# Nanobody designs against a glyoxalase-like protein

The target is a glyoxalase-like domain-containing protein from Pseudomonadota.

Target sequence: MSTQPKAGAVLFAKDVARLAAFYAQVLAVAPKHAHAEKVVIEAEDFLLVIHAIPPAAAATLEISAPPVLRENVPVKLFLPVRSLAQARLSTQQLGGGMKPADAEWSGPDFRACDGFDPEGNVVQFREVAREPALAS

Starting nanobody, numbered sequentially along the chain: QVQLQESGGGLVQPGGSLRLSCAASGSTSLIISMGWYRQAPGKQRELVAAIFSSGDTNYADSVKGRFTISRDNAKNTVYLQMNSLKPEDTAVYYCTAILLGVSGPYWGQGTQVTVSS

Backbone model:
Amino acid sequence: MSTQPKAGAVLFAKDVARLAAFYAQVLAVAPKHAHAEKVVIEAEDFLLVIHAIPPAAAATLEISAPPVLRENVPVKLFLPVRSLAQARLSTQQLGGGMKPADAEWSGPDFRACDGFDPEGNVVQFREVAREPALAS
Amino acid sequence: QVQLQESGGGLVQPGGSLRLSCAASGSTSLIISMGWYRQAPGKQRELVAAIFSSGDTNYADSVKGRFTISRDNAKNTVYLQMNSLKPEDTAVYYCTAILLGVSGPYWGQGTQVTVSS
Repeated sequence: MSTQPKAGAVLFAKDVARLAAFYAQVLAVAPKHAHAEKVVIEAEDFLLVIHAIPPAAAATLEISAPPVLRENVPVKLFLPVRSLAQARLSTQQLGGGMKPADAEWSGPDFRACDGFDPEGNVVQFREVAREPALAS
Repeated sequence: QVQLQESGGGLVQPGGSLRLSCAASGSTSLIISMGWYRQAPGKQRELVAAIFSSGDTNYADSVKGRFTISRDNAKNTVYLQMNSLKPEDTAVYYCTAILLGVSGPYWGQGTQVTVSS
């Protein structure tokens, strides 16, 4: 059993239910605690909290479809996905998106591609780079 | 897990209409979005329309104003009303479902729509 708290992040959302559904699907994890103002998504090695922004701020915030990307922020999350190809389909259906497949790139142990959630938060999706199966 | 069964495809003349249906069965309480993709021969699958559990909808630009997605929650069924059909709408149409906390969409078997004179 783990003896320490997981690393995590809080994402502030205008529509908590919409963003929570997006990230729960992306991380393939059912939400652990779901309230009107807060949803907790606990992955194996990461804890993500989707939290409502204050009502006064929410009232003045307009989010388009597709959203305007929030590119000038000093933090970008990178999140594991089982497949970049599947995530591309799922994120598009859920109101987010990903850069085209030719924008994918490789790190040491993963393939990556940037995408965005339905409120325009830019995230990086990472798929574990798999070694080819040994042929017998 | 869920099973999806499409129906309502067929042959129609340009300018005509069709209504596709997709019935979901199995673990339907986890569904957070249902939608339609299409794939023409030699092309990649593309999103046509999606509906969220909230009732919000999303459409591809190429079908806005012509196609309408709707849902009957009691029957766990989503519909795609396709009006003013054009030859470029010819494709296999696939129903999809996205489940809360489950990776990847579930897919139906597909139904053929052919728009030809």

All structures and effects on binding here are computed, not measured, and reflect how a structure prediction model judges each interface.

## 1. Ile32→Val + Ser33→Thr

Where Ile32→Val + Ser33→Thr is made in CDR1, predicted affinity drops sharply. In the starting design, our first reference, Ile32 rests against the target's Ala21 and Leu94, and Ser33 hydrogen-bonds to its Gln93. The variant cannot be placed reliably on the target. Valine shortens a hydrophobic contact and threonine adds a methyl beside a hydrogen bond, so either could be responsible.

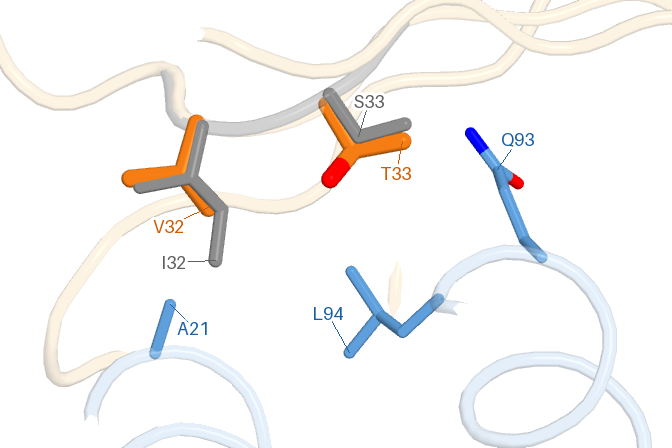
Ile32→Val + Ser33→Thr laid onto the reference pose near target Ala21, Gln93 and Leu94, with old side chains gray, new ones orange and target residues blue. Each close-up shows one of several predicted models, with close polar atoms joined by dashes; the text goes by what most predictions agree on, which may be fewer bonds.

## 2. Gly101→Tyr + Gly104→Thr

The binder carrying Gly101→Tyr + Gly104→Thr is predicted to underperform the reference by a wide margin. Both CDR3 glycines only graze the target, Gly101 along Ala24, Gln25 and the Ala28–Ala30 loop, and Gly104 near Gln25, Gln86 and Ser90. With side chains added, no dependable binding mode emerges. Crowding or lost backbone freedom could explain this, at either position.

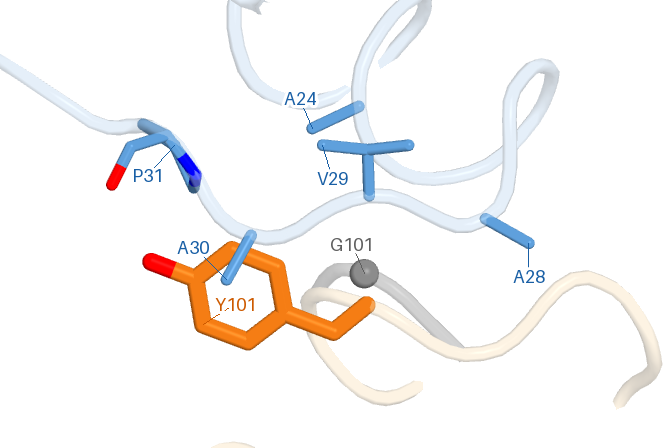
Gly101→Tyr laid onto the reference pose beside target Ala24, Ala28, Val29, Ala30 and Pro31.

## 3. Ile98→Leu

Against the target, the Ile98→Leu variant performs far better than the reference in the prediction. This CDR3 residue sits among the target's helical residues Gln25, Ser90, Gln93 and Leu94, and leucine keeps the same partners. The gains come further along the binder's loop, where Leu100 now meets target Ala24 and the Gly104 backbone hydrogen-bonds to Gln25. Moving the side-chain branch one carbon outward probably lets CDR3 settle more snugly. This design becomes the reference.

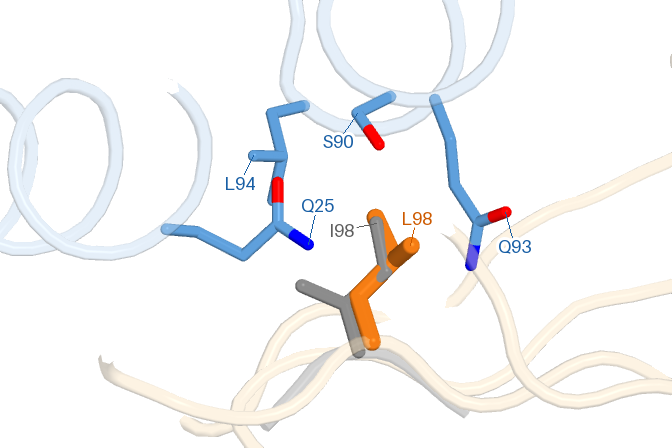
Ile98→Leu among target Gln25, Ser90, Gln93 and Leu94.

## 4. Phe52→Lys + Ser103→Thr

The model suggests that Phe52→Lys + Ser103→Thr leaves affinity much lower than before. In CDR2, Phe52 lies against the target's Arg18 and Leu94, whereas lysine only brushes Gln93, Leu94 and Gly95. The salt bridge from binder Asp56 to Arg18 also disappears, plausibly because a positive charge now sits near the arginine. In CDR3, Thr103 keeps serine's contact with target Arg82 but loses its hydrogen bond to Gln86. Both sites give something up, so the cost cannot be assigned to one.

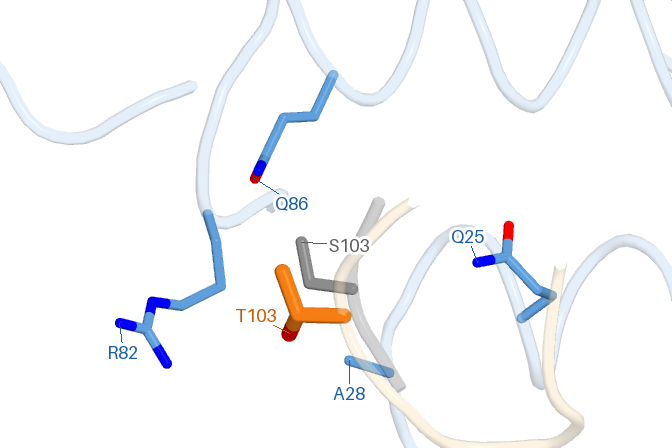
Ser103→Thr with target Gln25, Ala28, Arg82 and Gln86.

## 5. Phe52→Leu + Leu98→Tyr

Predicted affinity with Phe52→Leu + Leu98→Tyr is severely compromised. The model finds no convincing arrangement for the complex. Leucine at 52 offers a smaller hydrophobic surface to target Arg18 and Leu94, while tyrosine at 98 must fit a large ring between Gln25, Ser90, Gln93 and Leu94. I suspect the tyrosine, although this pair alone cannot establish that.

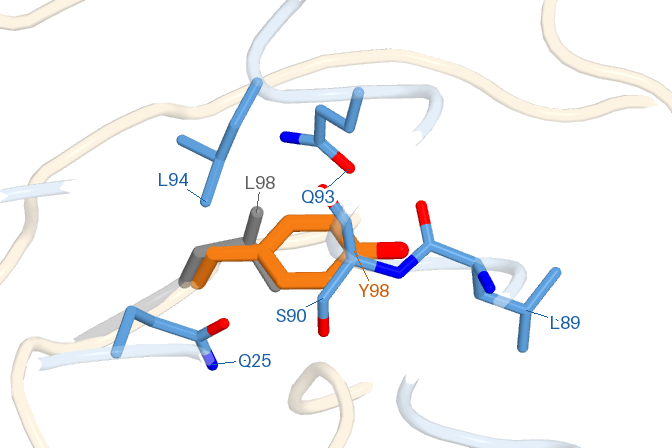
Leu98→Tyr laid onto the reference pose among target Gln25, Leu89, Ser90, Gln93 and Leu94.

## 6. Asp56→Ala + Gly101→Pro

For Asp56→Ala + Gly101→Pro, the computed consequence is much weaker binding. In the reference, CDR2's Asp56 forms the salt bridge with target Arg18, and Gly101 makes a backbone-to-backbone hydrogen bond with target Ala24. Alanine removes the charge, while proline restricts the backbone and has no amide hydrogen to donate. Either could account for the variant's uncertain placement.

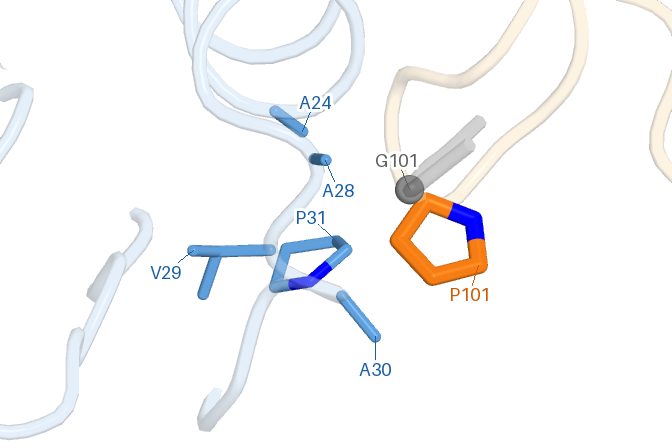
Gly101→Pro laid onto the reference pose beside target Ala24 and Ala28 through Pro31.

## 7. Thr96→Asn

Where Thr96→Asn is made, at the base of CDR3, predicted affinity climbs. Both side chains hydrogen-bond to the target's Gln93, but the surroundings rearrange. The binder's framework Tyr37 trades its hydrogen bond to the Leu89 backbone for one to Gln93, and the bond from Gly104 to Gln25 is lost. Asparagine's longer reach may organize a better polar network around Gln93, enough to outweigh those losses. This design is the new reference.

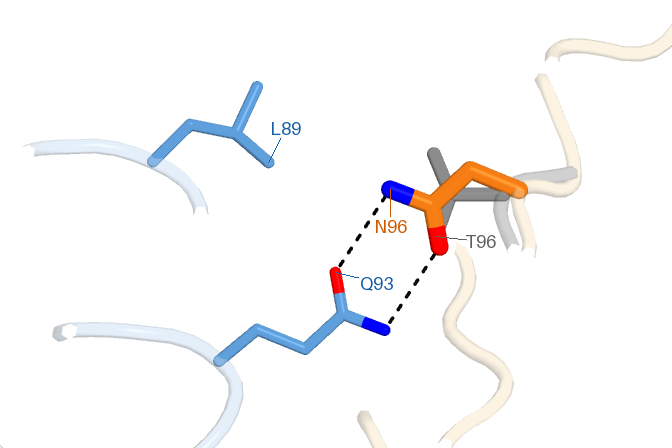
Thr96→Asn with target Leu89 and Gln93.

## 8. Gly101→Glu

The binder carrying Gly101→Glu is expected to fall far short of the reference. Glycine skims target Ala24, Gln25 and Ala28 through Ala30, and with glutamate there the model cannot settle on a bound structure. Here the position is tested alone. Together with the tyrosine and proline variants, the result suggests that this part of CDR3 needs glycine's small size or flexibility, however light its contacts look.

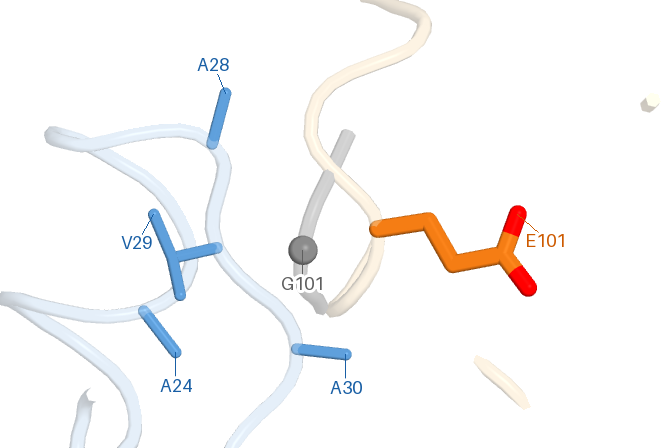
Gly101→Glu laid onto the reference pose beside target Ala24, Ala28, Val29 and Ala30.

## 9. Phe52→Leu + Gly104→His

Against the target, the Phe52→Leu + Gly104→His variant is modelled as performing better than the reference. Leu52 keeps phenylalanine's contacts with target Arg18 and Leu94, though not with Gln93. His104 makes only a glancing contact with Gln86, while its neighbor Ser103 gains a backbone hydrogen bond to target Gln25. The benefit could come from either mutation, and both pass into the reference. Leucine's acceptability here also makes Tyr98 the likelier problem in design 5.

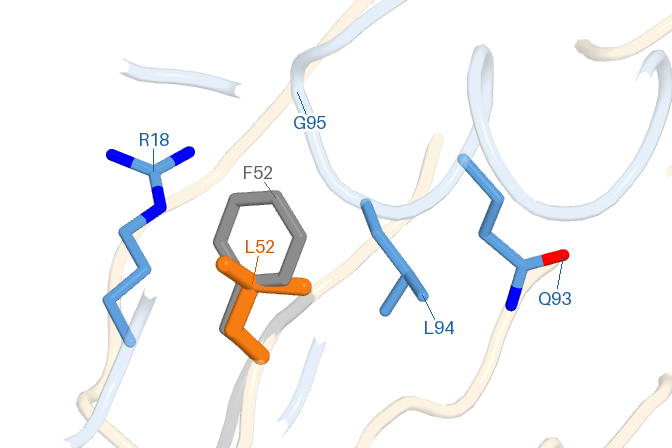
Phe52→Leu with target Arg18, Gln93, Leu94 and Gly95.

## 10. Ser33→Thr + Asn96→His

The model suggests that Ser33→Thr + Asn96→His leaves affinity far below that of the reference. The binder's Ser33 and Asn96 both hydrogen-bond to target Gln93, and the serine also presses against it. Enlarging both may crowd the glutamine, and the variant has no trustworthy bound position. Thr33 has now appeared in two poorly rated designs, but never alone.

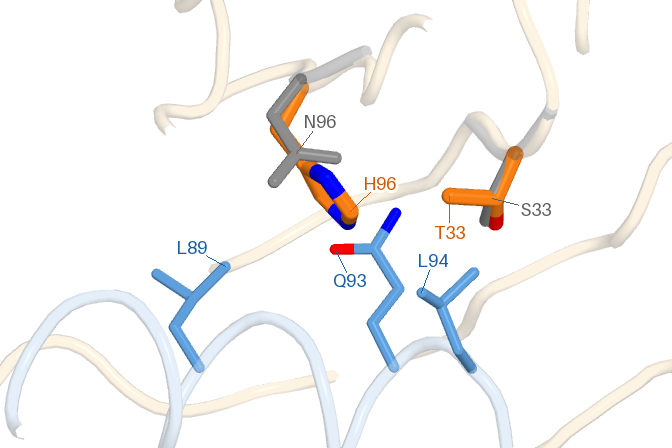
Ser33→Thr + Asn96→His laid onto the reference pose near target Leu89, Gln93 and Leu94.

## 11. Leu98→Pro

Predicted affinity with Leu98→Pro is badly compromised. Leucine fills the space between target Gln25, Ser90, Gln93 and Leu94, and the proline variant yields no credible complex. The short ring probably leaves that space unfilled, and it may also distort the backbone leading into the CDR3 loop.

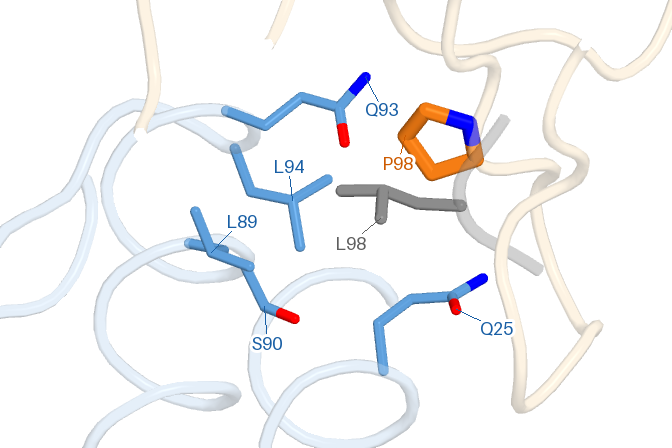
Leu98→Pro with target Gln25, Leu89, Ser90, Gln93 and Leu94.

## 12. Leu98→Ile

For Leu98→Ile, a return to the starting residue, the computed consequence is much poorer binding. Isoleucine still touches target Gln25, Gln93 and Leu94, but loses Ser90, and the binder shifts on the target. Its Leu100 leaves Ala21 and Pro31, and its Ile32 leaves Gln25. New contacts from binder Leu47 to Gln93, and from Ser103 to Ala28 and Val29, evidently do not compensate. As in design 3, the isomers are equal in size, so shape appears to decide how the binder seats.

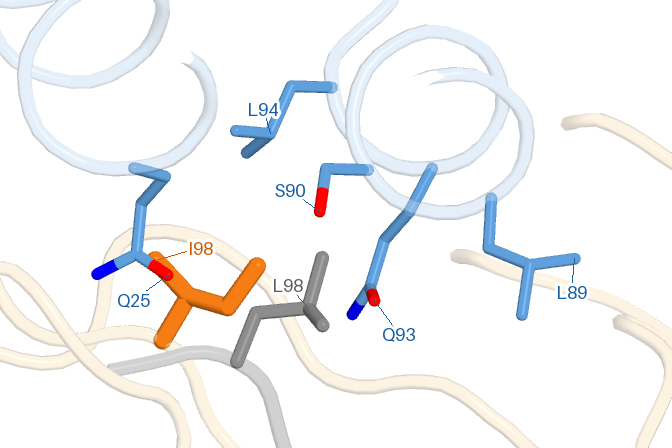
Leu98→Ile among target Gln25, Leu89, Ser90, Gln93 and Leu94.

## 13. Ser103→Ile

Where Ser103→Ile is made, predicted affinity declines. Serine hydrogen-bonds to target Gln86, lies against Arg82 and reaches Gln25 through its backbone. Isoleucine retains only the Arg82 contact, and binder Pro105 comes away from target Leu89. Threonine also lost the Gln86 bond in design 4 despite having a hydroxyl, so a branch close to the backbone may fit poorly here.

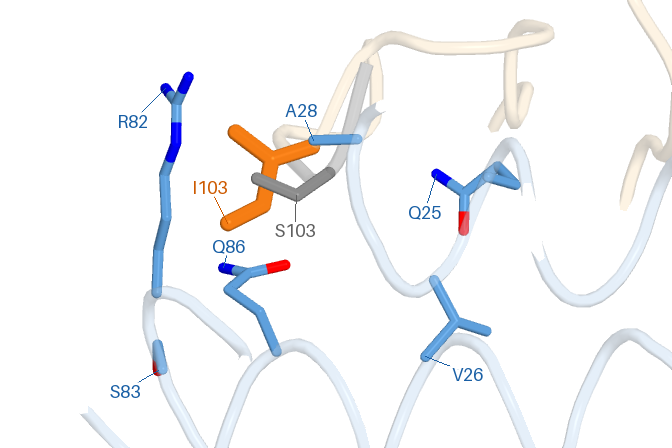
Ser103→Ile with target Gln25, Val26, Ala28, Arg82, Ser83 and Gln86.

## 14. Asn96→Ser

The binder carrying Asn96→Ser is predicted to underperform the reference substantially. Serine still hydrogen-bonds to target Gln93, but binder Tyr37 no longer leans against that glutamine and regains the bond to the Leu89 backbone it had with Thr96. A short hydroxyl side chain seems to support Tyr37 and Gln93 differently from an amide, though these modest changes do not fully explain so large a drop.

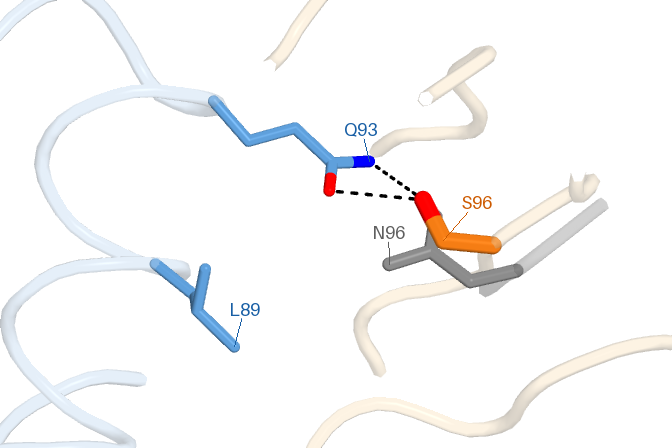
Asn96→Ser with target Leu89 and Gln93.

## 15. Asn96→His

Against the target, the Asn96→His variant fares far worse than the reference in the prediction. Asparagine's hydrogen bond to target Gln93 gives way to a complex the model cannot define with confidence. Histidine can hydrogen-bond too, but its ring is probably too bulky or wrongly angled. This mutation alone could account for design 10, which leaves the effect of Thr33 unresolved.

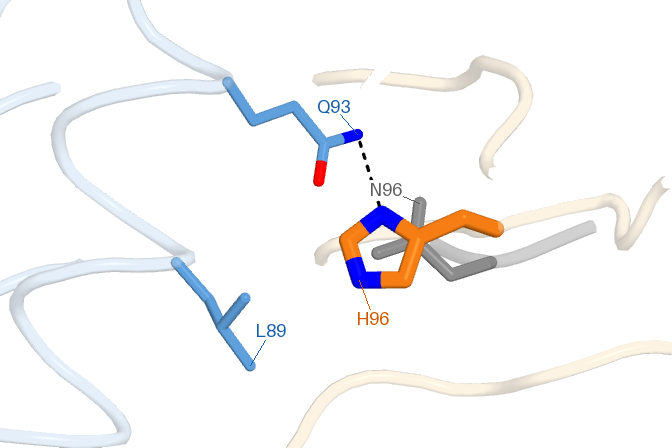
Asn96→His with target Leu89 and Gln93.

## What this target wants from a binder

The best design overall is design 9, which carries Phe52→Leu + Thr96→Asn + Ile98→Leu + Gly104→His. It is predicted to bind far better than the starting nanobody, with a confidently modelled interface.

Final sequence: QVQLQESGGGLVQPGGSLRLSCAASGSTSLIISMGWYRQAPGKQRELVAAILSSGDTNYADSVKGRFTISRDNAKNTVYLQMNSLKPEDTAVYYCNALLLGVSHPYWGQGTQVTVSS

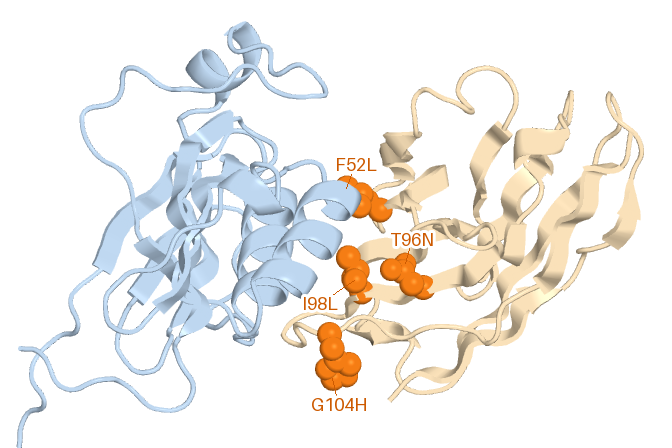
The whole final complex, with the target pale blue, the binder pale orange and the side chains that differ from the start shown as orange spheres.

The predictions favor a close fit around the target's Gln93 and Leu94. The clearest preferences are leucine at binder position 98, nestled among Gln25, Ser90, Gln93 and Leu94, and asparagine at 96, which joins Ser33 and Tyr37 in hydrogen-bonding to Gln93.

Around this center, the favored design uses hydrophobic side chains at 32 and 52 to cover target Leu94, with the acidic Asp56 paired to Arg18. Binder Leu100 lies against Ala21, Ala24 and Pro31, while Tyr37, Pro105 and Trp107 surround target Leu89 and Leu47 meets Gln92. Several of these residues were never varied, so their roles rest on the modelled contacts. In CDR3, the predictions favor glycine at 101 and serine at 103, with the backbones of Val102 and Ser103 bonding to target Gln25. Histidine is accommodated at 104, though its own contribution is unknown.

The predictions argue against isoleucine or proline at 98, serine or histidine at 96, glutamate at 101 and isoleucine at 103. Lysine at 52, tyrosine at 98 and removal of the Asp56 charge also look unfavorable, but were tested only alongside other mutations.